Biochemist: Which surface of the hydrogenase maturation factor HypA does this 82-residue minibinder cover?

Target sequence: MHEWSLAEAVIHAASKIVEREGLKEVREVVIRVGELQQIELEVLEFALTELKKGTRFEDAEFVLETMRAEFECRVCGHRWYFDAKELDERVQEDIHFVPEVVHAYVRCPRCGSPDFNVLKGRGVWIERIRGLR

Starting binder: GNGDDDEYEIRPLPFFFYGGKGIPVELAYSDEDPVSEDDVDEAFDEVMEELEEEGESEALKEAVEAFKEQVLRAVREWLASR

Structural biologist: It lies along the target's C-terminal strand, including Trp125 and Ile129, and reaches the neighboring helix at Ile17 and a patch around Phe97. Every structure and effect on binding here is a computational prediction, not an experimental measurement. Each mutant is compared with the reference, the best design so far.

Biochemist: How does the mutant with D5E, I10V, F15K and F67S fare?

Structural biologist: It ranks far worse. In the reference, binder Ile10 nestles against target Ile17, Glu21 and Leu23, while binder Phe67 covers target Arg122, Gly123 and Trp125. Shrinking both may cost packing, but the mutant cannot be placed reliably, so the cause is uncertain.

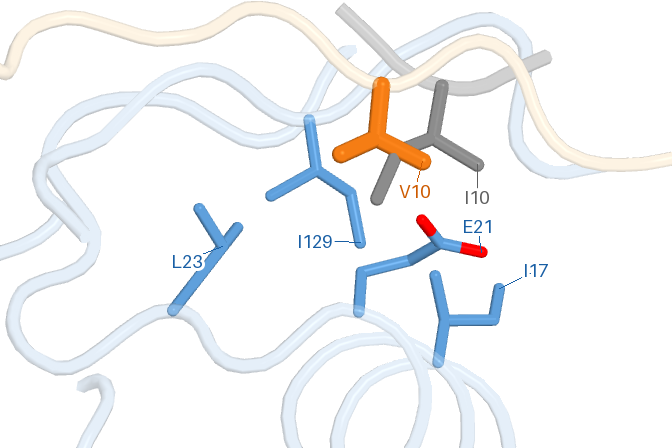
I10V near target Ile17, Glu21, Leu23 and Ile129, with the old side chain gray, the new one orange and target residues blue. These views use one predicted model apiece and draw its polar contacts as dashes; the text counts only contacts that most of the models share.

Biochemist: What about D5M, L13Q, F16M and A66R?

Structural biologist: The ranking hardly moves. Binder Gln13 trades target Trp125 for Ile17 and a backbone hydrogen bond with Ile126. Binder Met5 reaches target Arg27 and Leu132, but binder Glu32 loses its salt bridge to target Arg133. Gains and losses may cancel.

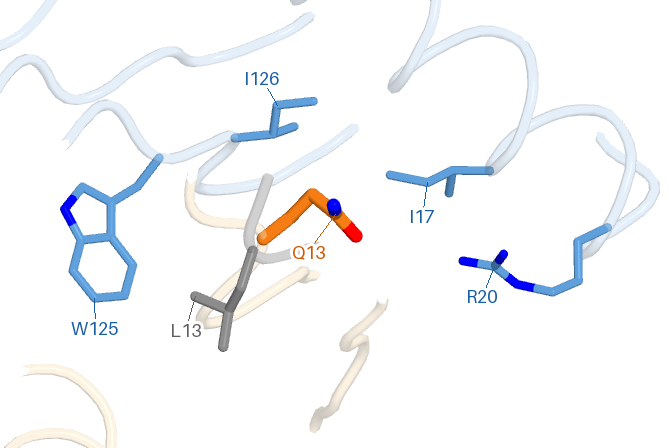
L13Q with target Ile17, Arg20, Trp125 and Ile126.

Biochemist: And shortening two acids, with E7D and E32D?

Structural biologist: The calculation is indifferent. Binder Asp7 keeps the salt bridges to target Arg27 and Arg130. Binder Asp32 drops the one to target Arg133, suggesting that this pairing matters little.

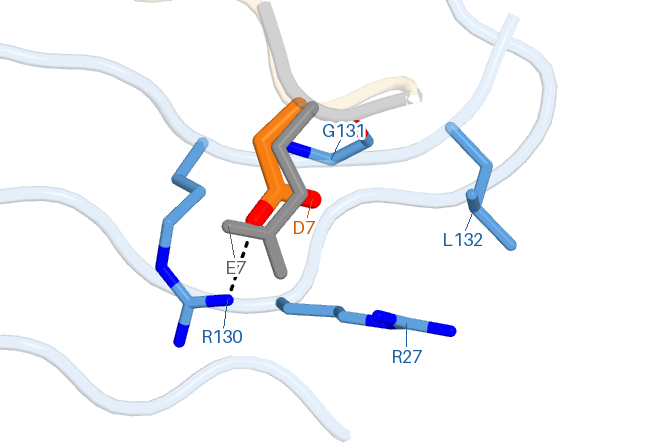
E7D beside target Arg27 and Arg130.

Biochemist: What do P12R and G22I do?

Structural biologist: That mutant ranks better and becomes the reference. Binder Arg12 largely gives up proline's packing against target Ile17 and Ile126. Binder Ile22, however, rests on target Ser5 and Ala9, where glycine makes no lasting contact. Covering that helix is the likelier benefit, though the replacements come together.

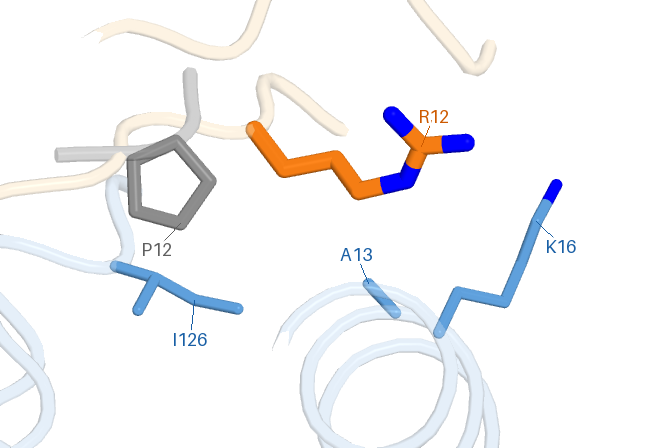
P12R near target Ala13, Lys16 and Ile126, with the old binder overlaid on the new pose.

Biochemist: How about A74E?

Structural biologist: It ranks about level and is not kept. Unlike alanine, binder Glu74 forms a salt bridge with target Arg32 and leans on Trp125. The cost of taking water from the charge may offset those contacts.

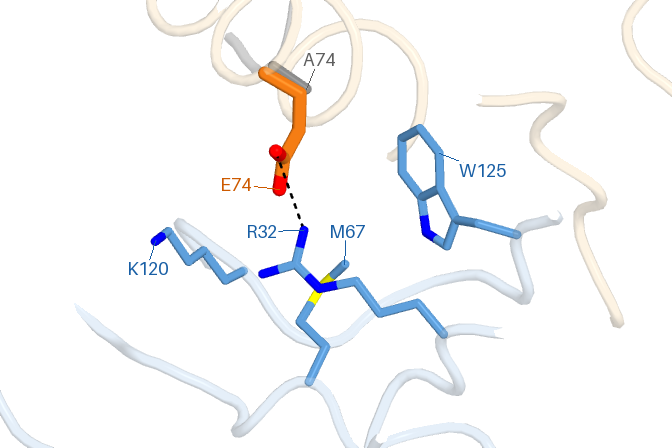
A74E with target Arg32 and Trp125.

Biochemist: What happens with D6W and F17P?

Structural biologist: The calculation favors the pair, and both carry forward. Binder residue 6 shifts from target Leu132 to Leu23 and gains a backbone hydrogen bond with Gly131. Binder Pro17, like the phenylalanine, only grazes target Gln37. Tryptophan's nonpolar surface or proline's rigidity could help, but neither is isolated.

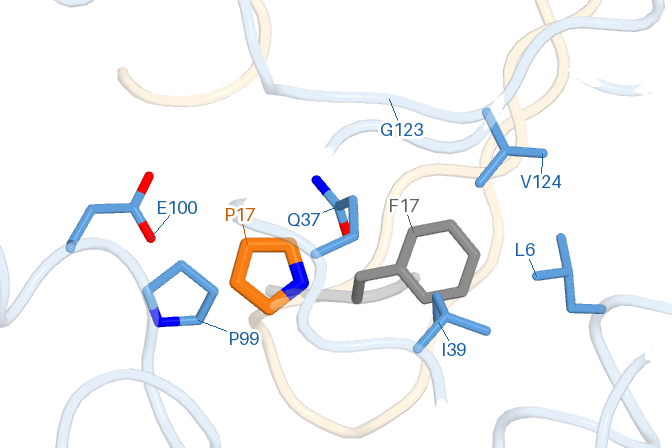
F17P among target Gln37, Pro99, Gly123 and Val124.

Biochemist: And E7P with V71L?

Structural biologist: This mutant ranks worse, so the reference stands. Binder Pro7 still touches target Arg130 but cannot keep glutamate's salt bridge, which in this reference goes to Arg128. Binder Leu71 loses valine's contact with target Trp125, perhaps because its shape fits less well.

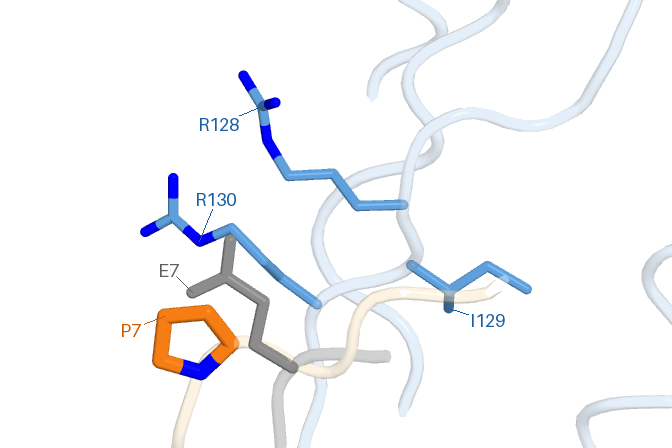
E7P alongside target Arg128, Ile129 and Arg130.

Biochemist: Where do P17L and A66G land?

Structural biologist: About even with the reference, and neither is kept. Binder Leu17 skims target Phe97 and Pro99, remaining as peripheral as proline. Binder Gly66 gains a backbone hydrogen bond to target Arg122 without evident benefit.

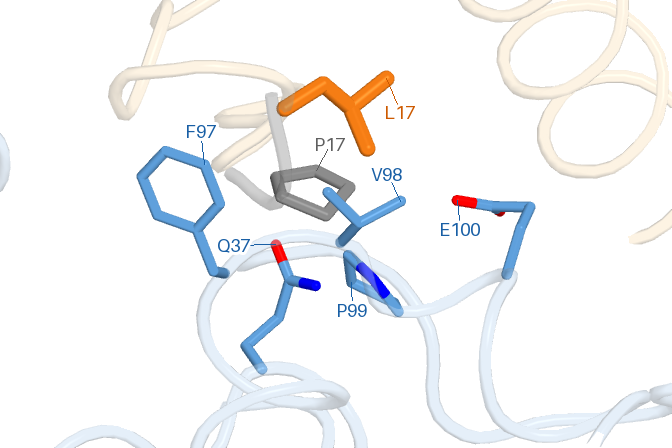
P17L near target Gln37, Phe97 and Pro99.

Biochemist: What does E26D do?

Structural biologist: It is computed to be neutral. The shorter binder side chain loses its salt bridge to target Lys16, which suggests that the pair contributes little.

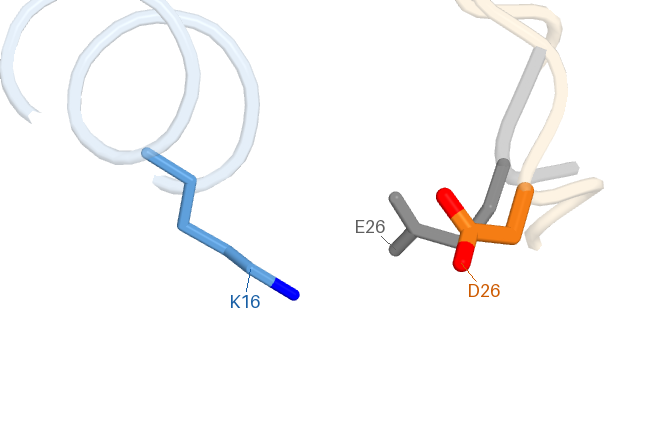
E26D and target Lys16.

Biochemist: And moving a branch, with L13I?

Structural biologist: The ranking is essentially unchanged, so leucine stays. Binder Leu13 only brushes target Val124 and Trp125, whereas isoleucine meets target Ile17 and makes a backbone hydrogen bond with Ile126. The contacts don't explain the lack of gain.

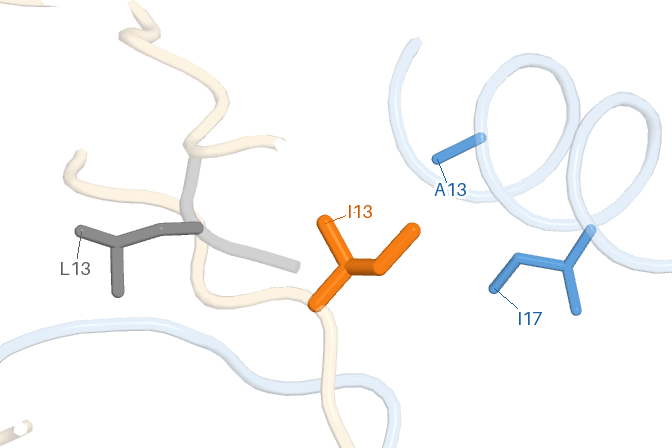
L13I near target Ala13 and Ile17, with the old binder overlaid on the new pose.

Biochemist: How do F16H and F67M compare?

Structural biologist: They are disfavored by the calculation. Binder Met67 retains target Arg122 but loses Gly123 and Trp125, while binder His16 loses just a faint touch on target Gln37. A flat ring at 67 plausibly suits that surface better than a flexible chain, although either replacement could be responsible.

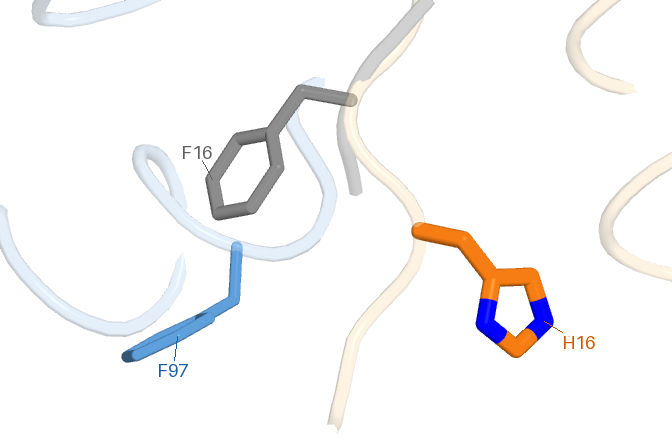
F16H and target Phe97, with the old binder overlaid on the new pose.

Biochemist: What about G3Q, E7W, R11D and G20N?

Structural biologist: Together they make no appreciable difference. Binder residues 7 and 11 lose salt bridges to target Arg128 and Glu127, respectively, and binder Asn20 just reaches target Phe97. Since the charge at 7 appears dispensable, the earlier E7P and V71L penalty may reflect proline's backbone constraint or the leucine.

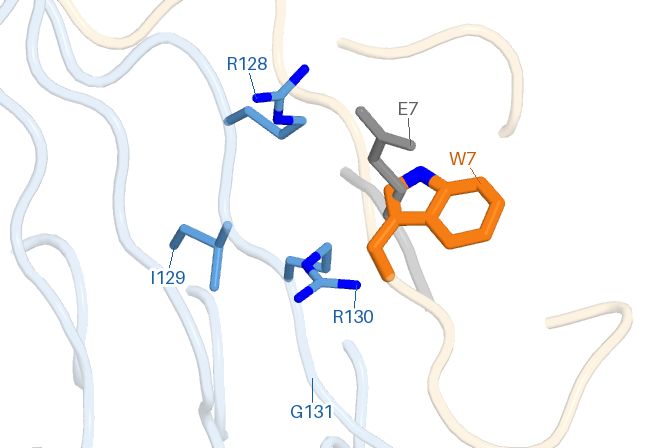
E7W beside target Arg128 and Arg130.

Biochemist: What if proline returns, with R12P?

Structural biologist: It ranks much the same, and arginine stays. Binder Pro12 sits against target Trp125, which arginine hardly contacts. This reversal supports G22I as the useful half of that earlier pair.

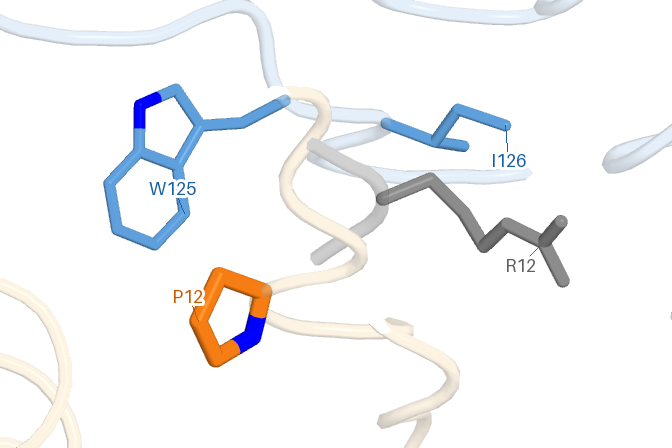
R12P near target Trp125 and Ile126, with the old binder overlaid on the new pose.

Biochemist: And G20D?

Structural biologist: It is computed to be favorable and joins the reference. Glycine in this binder loop scarcely reaches target His2, whereas aspartate lies against target Phe97. No salt bridge appears, so added packing or a steadier loop is the likelier explanation.

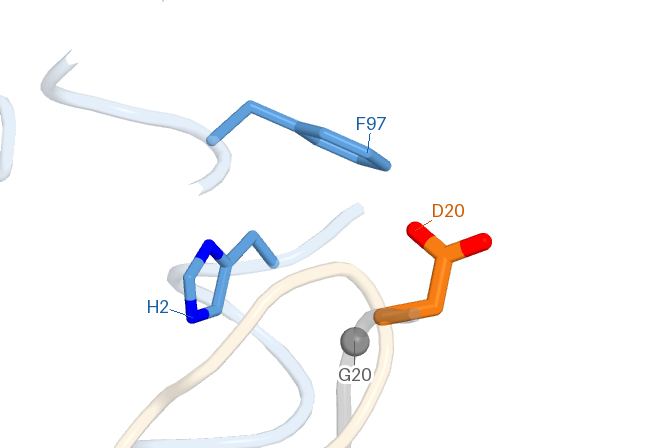
G20D with target His2 and Phe97.

Biochemist: How does R12T with E32D do?

Structural biologist: It roughly ties, leaving the reference in place. Binder residue 12 exchanges a salt bridge to target Glu127 for a backbone hydrogen bond with Ile126, and binder Asp32 pairs with target Arg133. Both positions seem tolerant.

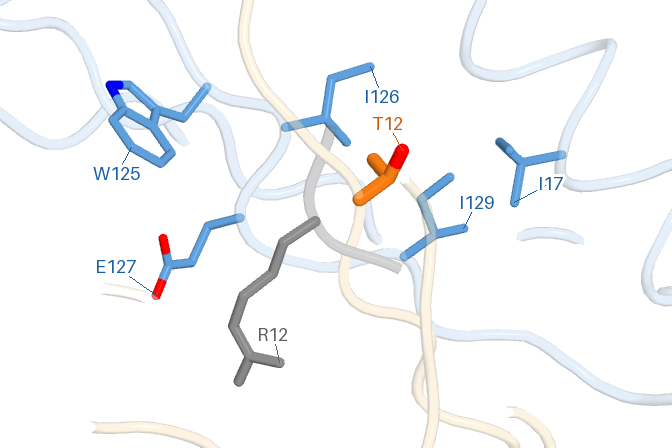
R12T among target Ile17, Trp125, Ile126 and Glu127.

Biochemist: What comes of D5Q, I22N, E32V and A74R?

Structural biologist: The mutant ranks better, and all four are kept. Binder Asn22 preserves isoleucine's packing on target Leu6 and adds a hydrogen bond to Ser5, a natural partner for an amide. Binder Arg74 extends over target Trp125 to pair with Glu127, despite the like charge of nearby Arg32. Binder Gln5 loses a salt bridge to target Arg27, and binder Val32 has no stable contact. The new polar interactions may explain the gain, but no replacement earns sole credit.

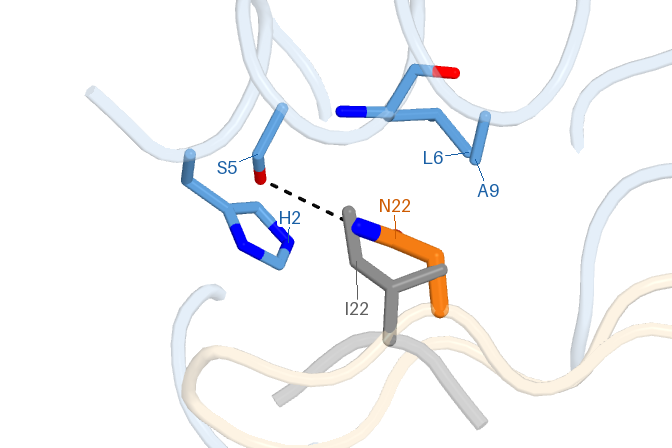
I22N beside target His2, Ser5, Leu6 and Ala9.

Biochemist: And A63K with F67W?

Structural biologist: The calculation strongly disfavors them. In the reference, binder Ala63 lies against target Glu100, and binder Phe67 against target Arg122 and Gly123. Larger side chains may crowd this patch, but there is no dependable model of the mutant complex to confirm that.

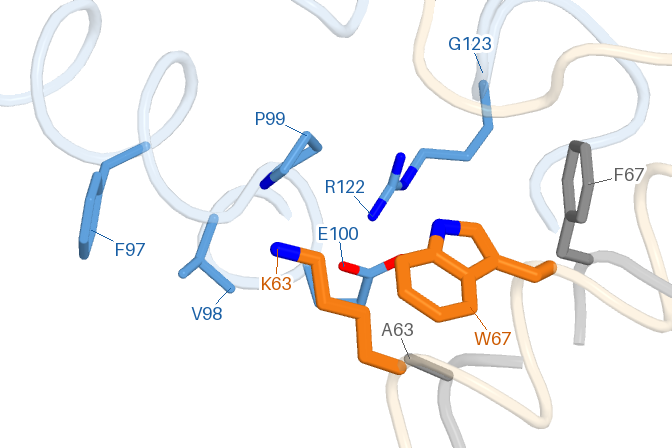
F67W and A63K near target Glu100, Arg122 and Gly123, with the mutant overlaid on the earlier design's pose.

Biochemist: Which design ranks best overall?

Structural biologist: The one carrying D5Q, D6W, P12R, F17P, G20D, G22N, E32V and A74R. It ranks far better than the start, and its interface is confidently predicted.

Its sequence: GNGDQWEYEIRRLPFFPYGDKNIPVELAYSDVDPVSEDDVDEAFDEVMEELEEEGESEALKEAVEAFKEQVLRRVREWLASR

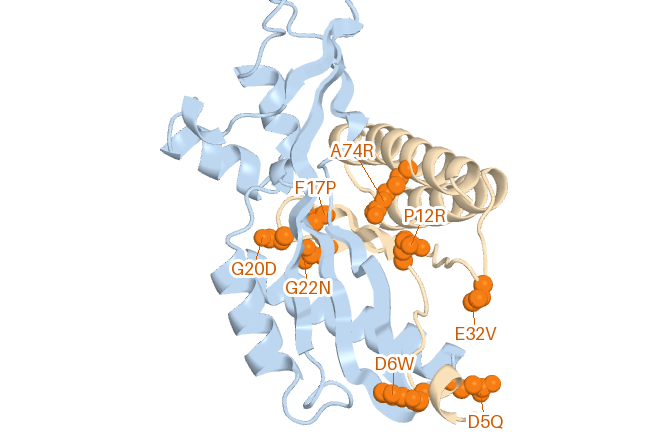
The final complex, with the target pale blue, the binder pale orange and side chains that differ from the start as orange spheres.

Biochemist: So what does this target want from a binder?

Structural biologist: The predictions favor an extended segment pairing with the target's C-terminal strand. Binder Ile10, Leu13 and Phe15 make backbone hydrogen bonds with target Ile129, Ile126 and Val124, while their nonpolar side chains cover the adjacent helix. On the binder's own helix, the favored arrangement has a small residue at 63, phenylalanine at 67, and Val71 and Arg74 against target Trp125.

Aspartate at binder position 20, against target Phe97, is the only replacement favored on its own. Binder position 22 appears to want a side chain reaching target Ser5, whether by packing or by hydrogen bonding. Salt bridges from binder positions 26 and 32 seem optional.

The predictions argue against disturbing the patch around binder Phe67: every mutant replacing it ranks worse or far worse, though each carries other replacements. They also disfavor proline at 7 together with leucine at 71, and suggest caution about trimming Ile10 or putting a charge at 15.